User: The target is small ribosomal subunit protein bS6 from Bifidobacterium longum: MMSAHKYELMFIADPELDERGLKKLTEQYLELVTKEGGSFDEPDYWGRRKLAYEIAGKTEGNYVVVKYTAEPATSDELDRVLNLNESVIRTKILRKG

The starting design is an 81-residue minibinder: MKEKIKKKLVKLLKKVMKKSKNGKVSKKAFETLIESFIKILEKAEDEEDREALKDFIFMLEVASSSQSAEALKDVEKEILR

Folding the sequences together gives this model.
Amino acid sequence: MMSAHKYELMFIADPELDERGLKKLTEQYLELVTKEGGSFDEPDYWGRRKLAYEIAGKTEGNYVVVKYTAEPATSDELDRVLNLNESVIRTKILRKG
Amino acid sequence: MKEKIKKKLVKLLKKVMKKSKNGKVSKKAFETLIESFIKILEKAEDEEDREALKDFIFMLEVASSSQSAEALKDVEKEILR
Repeated sequence: MMSAHKYELMFIADPELDERGLKKLTEQYLELVTKEGGSFDEPDYWGRRKLAYEIAGKTEGNYVVVKYTAEPATSDELDRVLNLNESVIRTKILRKG
Repeated sequence: MKEKIKKKLVKLLKKVMKKSKNGKVSKKAFETLIESFIKILEKAEDEEDREALKDFIFMLEVASSSQSAEALKDVEKEILR
């Protein structure tokens, strides 16, 4: 129906989330992409890193970067649901193409 | 975002982009750029400006990991939106 575009998802998750929980959370959100006919590259998990500035009382966070292809509506929904999750402390989605 | 801040951020970005070699920028140049953005954030009082600066810093952190000069153009586009 609508054309698919290339996106880059970047988010920071709660530093207390362990590796297994972070992967599960990430994969659950990326199901929105595949459910609607999109695709994603293997997520890049940076691990726990110091933040450049304090967010919600946190000085560290778990960084995740994912490149994906989806229709704009799917990307908007992904952005919306990530922003509602208390374990996700910052999200940025960029359209690459 | 205040036009004065936008111009300052773009000027800093372009300075670093000119230092690129084969599409890459050194990690040190990225670190200096990020520090400059953080100093601007520390002085910014407008909450919308502060939130935007946090996004730009986040984007620079991601761009630094790949040392991508091209990713700096993405940051510039976001600043100028």

How does it sit on the target?

Expert: The structures and all changes in binding are computed, not measured. The binder's third helix lies across the target's strands. Its Phe58 and Val62 meet a largely hydrophobic patch around target Met10, while its Glu51 and Asp55 form salt bridges with target Arg90. Binder Leu41, Lys54 and Ile57 touch Tyr53 in a target loop, and acidic residues in helix 4 pair with target Lys92 and Lys96.

User: What does K54W do in the first trial?

Expert: It ranks far worse than the parent, the best design so far. Binder Lys54 lies against target Tyr53 and Arg90, with a backbone hydrogen bond to Tyr53. With tryptophan, the model cannot place the binder reliably, perhaps because the ring lacks room.

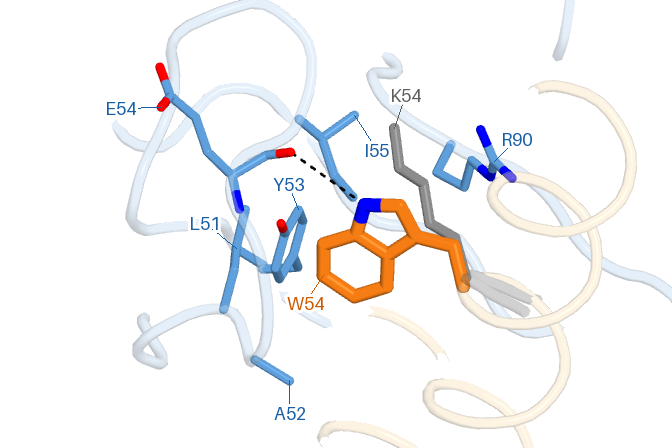
K54W near target Tyr53 and Arg90, with the old side chain gray, the new one orange and target residues blue. Each close-up shows one of several predicted models, with close polar atoms joined by dashes; the text counts only contacts that most of the models share.

User: What about F58Q?

Expert: It is predicted to bind more weakly. Glutamine hydrogen-bonds to the backbone of target Met10 and touches Ile12, but gives up most of the ring's broad packing. A polar bond seems a poor exchange on this patch.

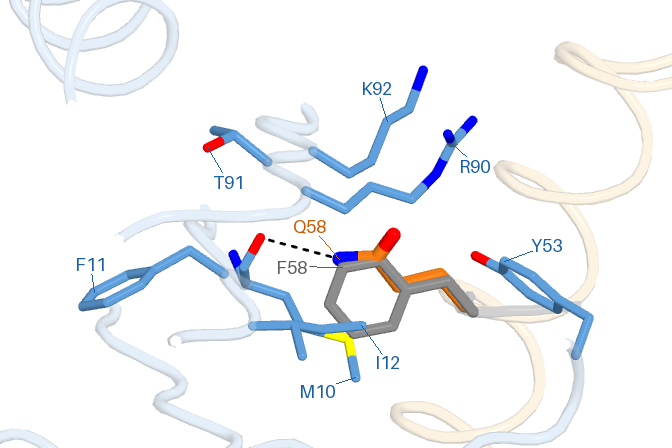
F58Q with target Met10, Phe11 and Ile12.

User: And I79V?

Expert: The ranking is about the same, so the parent stays. Neither side chain at this helix 4 position keeps contact with the target.

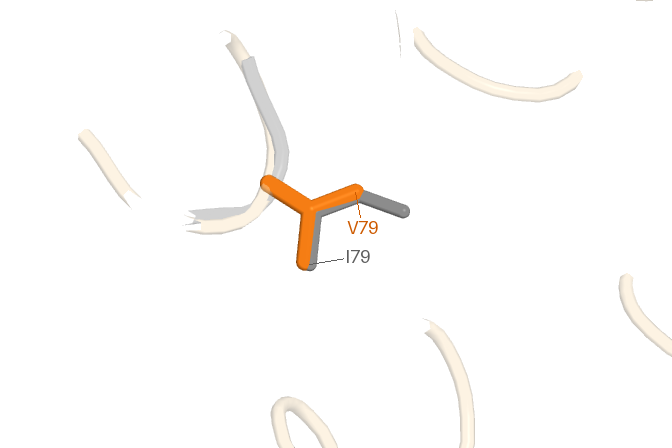
I79V, with no target residue near enough to draw.

User: How does K54P fare?

Expert: It is a poorer predicted binder. Proline still touches target Tyr53 and Arg90, but the backbone hydrogen bond goes, as do the salt bridges from binder Glu51 to target Arg90 and binder Asp55 to target Lys92. Proline may distort the helix carrying them.

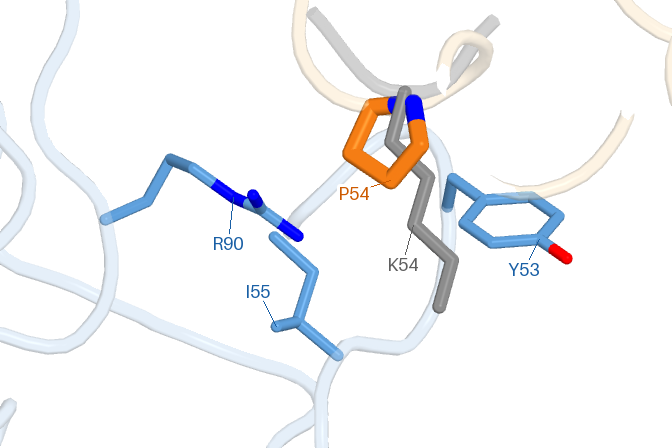
K54P with target Tyr53, Ile55 and Arg90.

User: And K54G?

Expert: This ranks better and becomes the parent. Glycine only grazes target Tyr53 and Arg90, and binder Glu61 gains contact with target Ala52. Removing a positive charge beside Arg90, without tryptophan's bulk or proline's rigid ring, may let the helix settle.

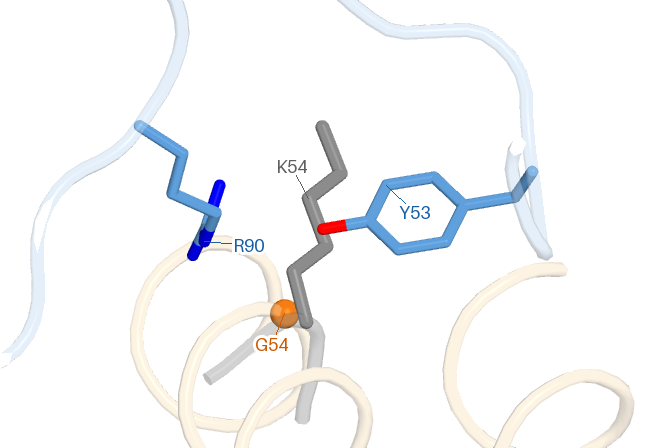
K54G with target Tyr53 and Arg90.

User: What happens with E61M?

Expert: Predicted binding is far weaker. Binder Glu61 hydrogen-bonds to target Tyr63 and the backbone of Ala52. Methionine rests against both and adds target Leu51, but makes neither bond, and binder Leu41 loses target Tyr53. This spot appears to need a polar partner.

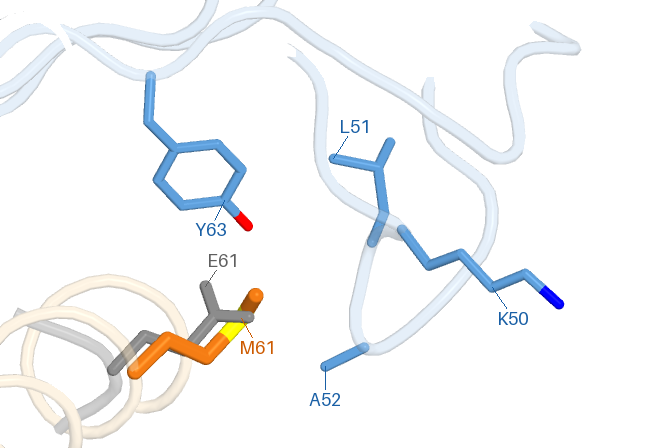
E61M with target Leu51, Ala52 and Tyr63.

User: What does E51D do?

Expert: It ranks level with the parent and is not kept. The shorter acid retains the salt bridge to target Arg90 and adds a backbone hydrogen bond to it, without evident benefit.

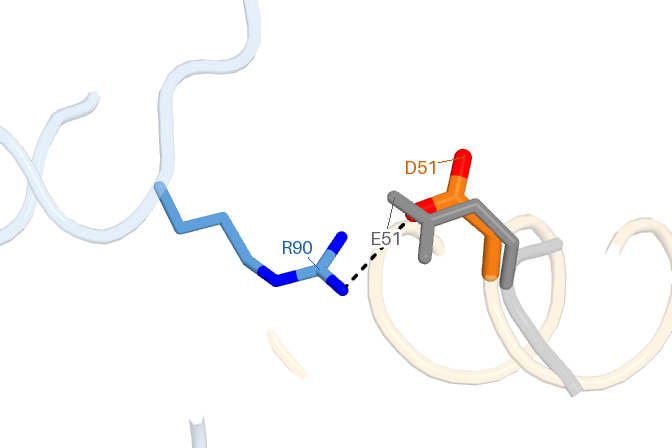
E51D beside target Arg90.

User: And S65H?

Expert: The design is predicted to bind more tightly, and the edit is carried forward. Both residues touch target Trp46 from helix 3, so no new contact explains the gain. Histidine's ring may offer the indole more surface.

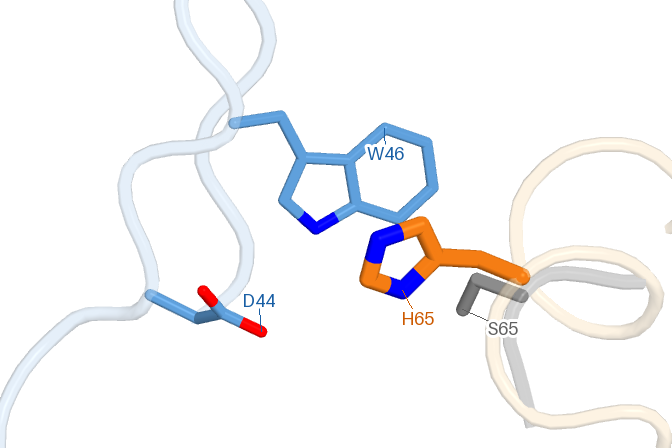
S65H with target Asp44 and Trp46.

User: How about F58A?

Expert: By the model, it is far less likely to bind. Phenylalanine reaches from target Met10, Ile12 and Tyr63 across to Lys92, whereas alanine just brushes Met10 and Arg90. Binder Glu51, Asp55 and Glu61 also lose polar contacts, suggesting that filling this patch steadies the surrounding interface.

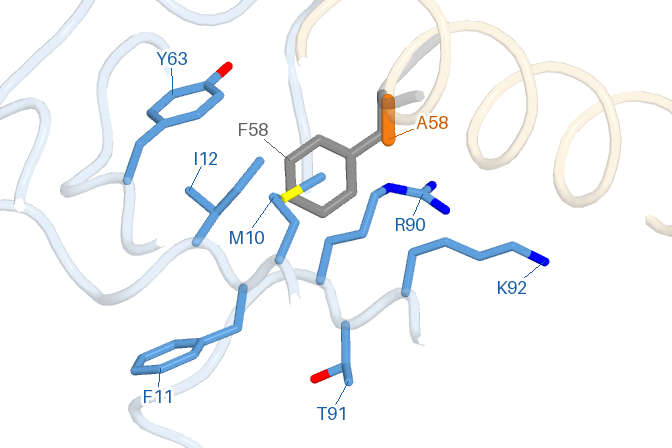
F58A with target Met10, Ile12, Tyr63 and Arg90.

User: And I57A?

Expert: It ranks worse. Binder Ile57 leans on target Tyr53, which alanine seems too short to reach. Binder Ile38 picks up that ring, but binder Glu51 and Glu61 lose hydrogen bonds to target Arg90 and Ala52, respectively.

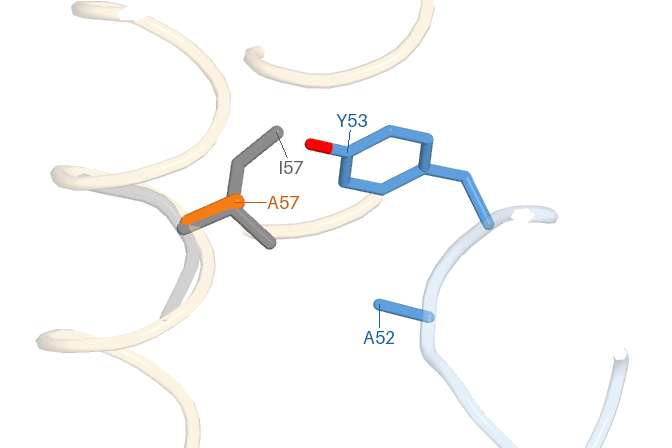
I57A with target Ala52 and Tyr53.

User: What comes of S66Y?

Expert: It gives a better predicted binder, which becomes the parent. Serine has no lasting target contact, while tyrosine extends from helix 3 to target Asp44, Trp46 and Val65, hydrogen-bonding to the first two. A ring tipped with a hydroxyl probably suits this mix of polar and hydrophobic surface.

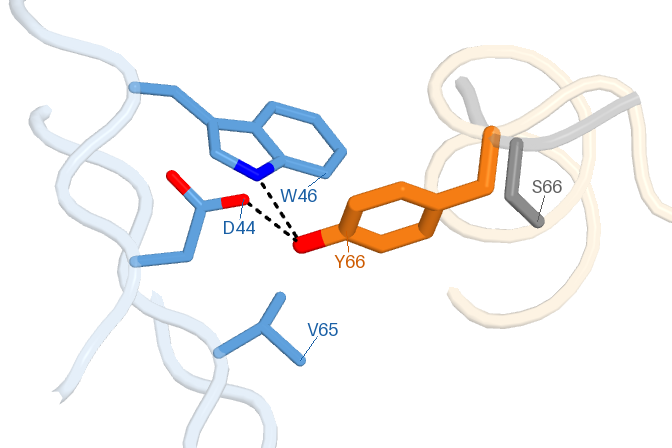
S66Y with target Asp44, Trp46 and Val65.

User: What does E51D do on this parent?

Expert: Again the ranking hardly moves, and glutamate stays. Either acid makes the salt bridge and backbone hydrogen bond with target Arg90, although binder Tyr66 loses its packing against target Asp44.

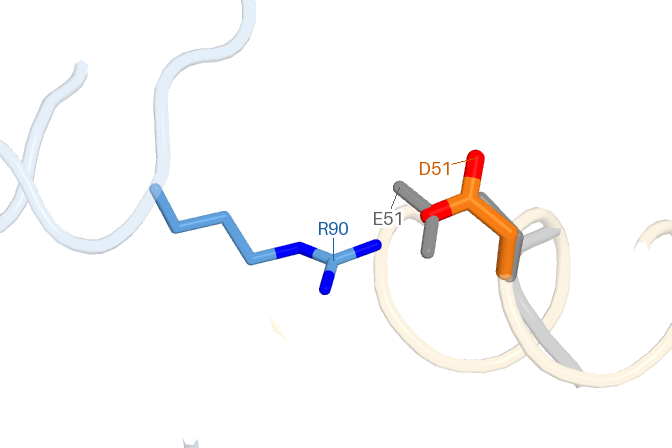
E51D with target Arg90.

User: And V62L?

Expert: It is predicted to bind far more weakly. Leucine keeps valine's contacts with target Met10, Trp46 and Val65 and adds Glu8. However, binder Tyr66 loses its hydrogen bond to target Trp46 and its packing against Asp44, and binder Glu61 loses its bond to target Ala52. The extra length may push these neighbours out of position.

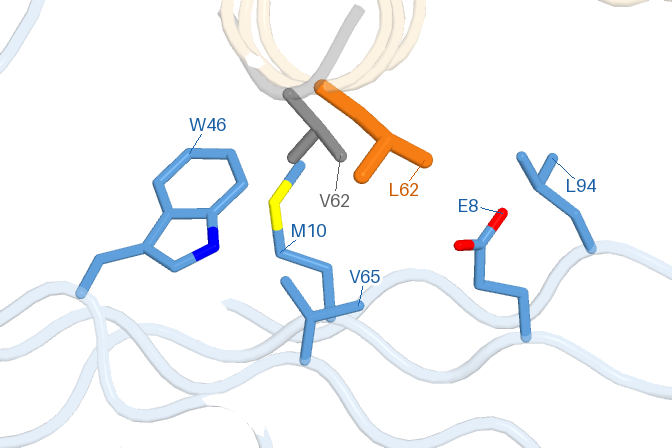
V62L with target Glu8, Met10, Trp46 and Val65.

User: How does I38V compare?

Expert: It ranks about the same and is not adopted. Both side chains reach target Ala52 from helix 2, so the extra carbon seems dispensable.

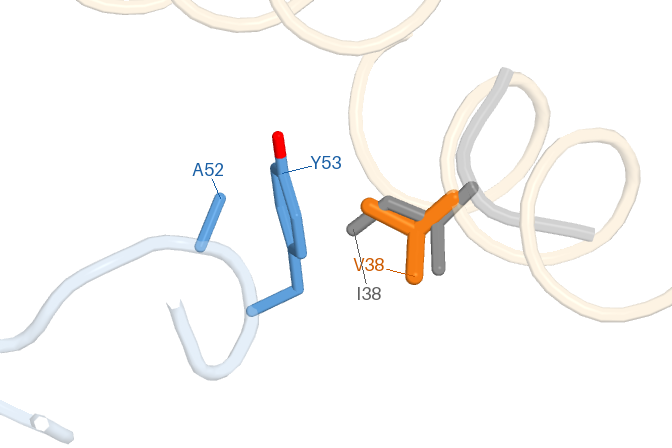
I38V with target Ala52 and Tyr53.

User: What about K4S?

Expert: Predicted binding is essentially unchanged, and the parent stays. Neither residue engages the target from this position in helix 1.

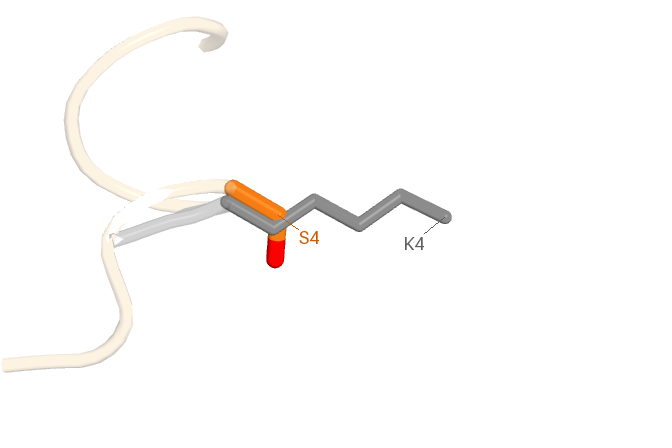
K4S, with no target residue close enough to show.

User: And F58L?

Expert: It roughly ties with the parent, which is retained. Leucine covers less of the target but keeps Met10, Ile12 and Tyr63. Binder Met59 gains contact with target Met10, and binder Gly54 a backbone hydrogen bond to target Arg90, which may compensate. An aromatic ring appears optional here.

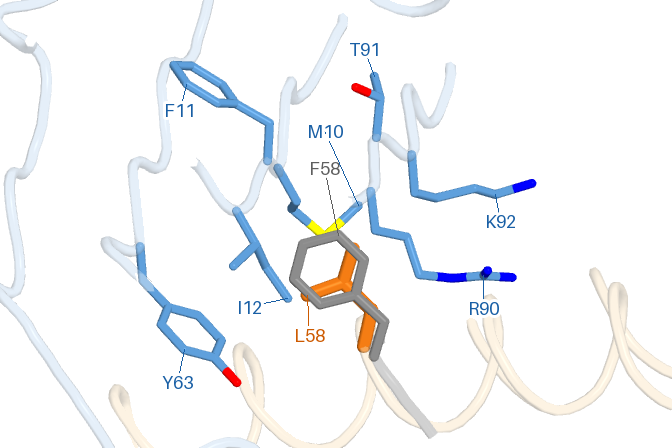
F58L with target Met10, Ile12 and Tyr63.

User: What does F58W do?

Expert: It ranks far worse. Tryptophan touches the same target residues as phenylalanine, yet binder Ile57 loses target Tyr53, binder Met59 loses target Lys92, and binder Glu51 loses its backbone hydrogen bond to target Arg90. The larger ring may prop the helix away.

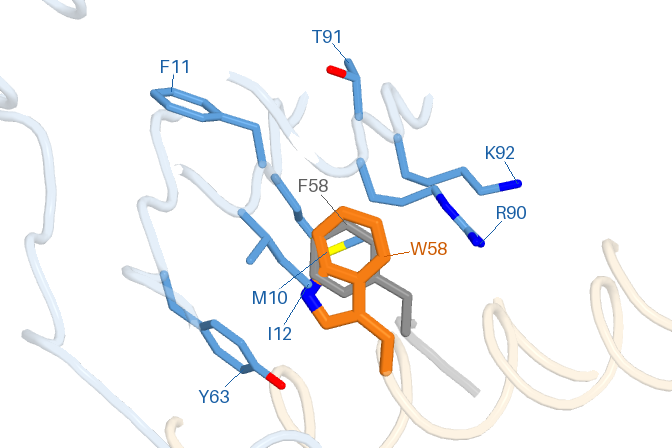
F58W with target Met10, Tyr63, Arg90 and Lys92.

User: And D55T?

Expert: By the model, it is about as likely to bind, and is not kept. Threonine replaces the salt bridges to target Arg90 and Lys92 with a hydrogen bond to Arg90, and still touches Lys92. Binder Glu78 gains packing against that lysine, while binder Glu51 loses its backbone hydrogen bond. The charge at binder position 55 seems unnecessary.

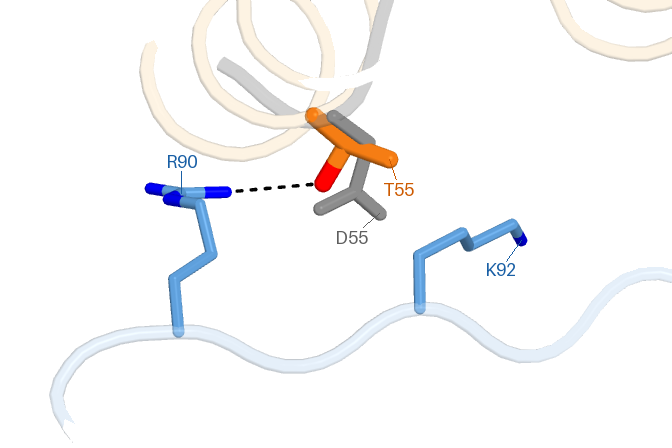
D55T with target Arg90 and Lys92.

User: Which design is best overall?

Expert: The one carrying K54G, S65H and S66Y ranks far better than the start and has a confidently predicted interface: MKEKIKKKLVKLLKKVMKKSKNGKVSKKAFETLIESFIKILEKAEDEEDREALGDFIFMLEVASHYQSAEALKDVEKEILR

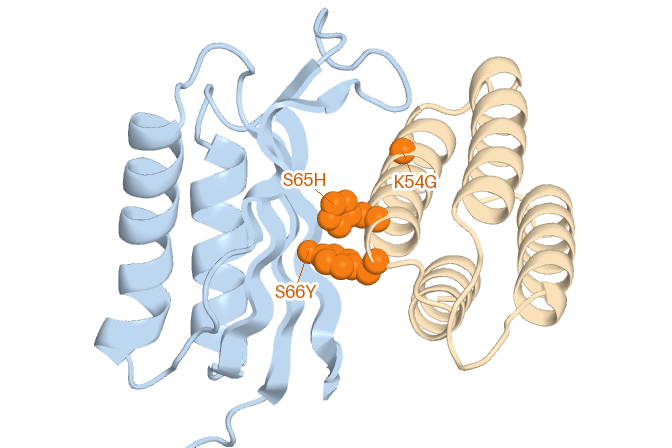
The final complex, with the target pale blue, the binder pale orange and the K54G, S65H and S66Y positions as orange spheres.

User: What does this target want from a binder?

Expert: The predictions favor a helix with closely fitted hydrophobic side chains over target Met10: phenylalanine or leucine at binder position 58, and valine at 62. Along the target's loop, they favor glycine at binder position 54, isoleucine at 57 against target Tyr53, and glutamate at 61 to hydrogen-bond with target Ala52 and nearby Tyr63. Around target Trp46, they prefer histidine at binder position 65 and tyrosine at 66 over serine. Near target Arg90 there is latitude, with either acid serving at binder position 51, and aspartate or threonine at 55.

They disfavor tryptophan or proline at binder position 54, alanine at 57, methionine at 61, leucine at 62, and a tiny, polar or oversized residue at 58. Touching more of the target is not enough in these predictions if neighbouring residues lose their hold.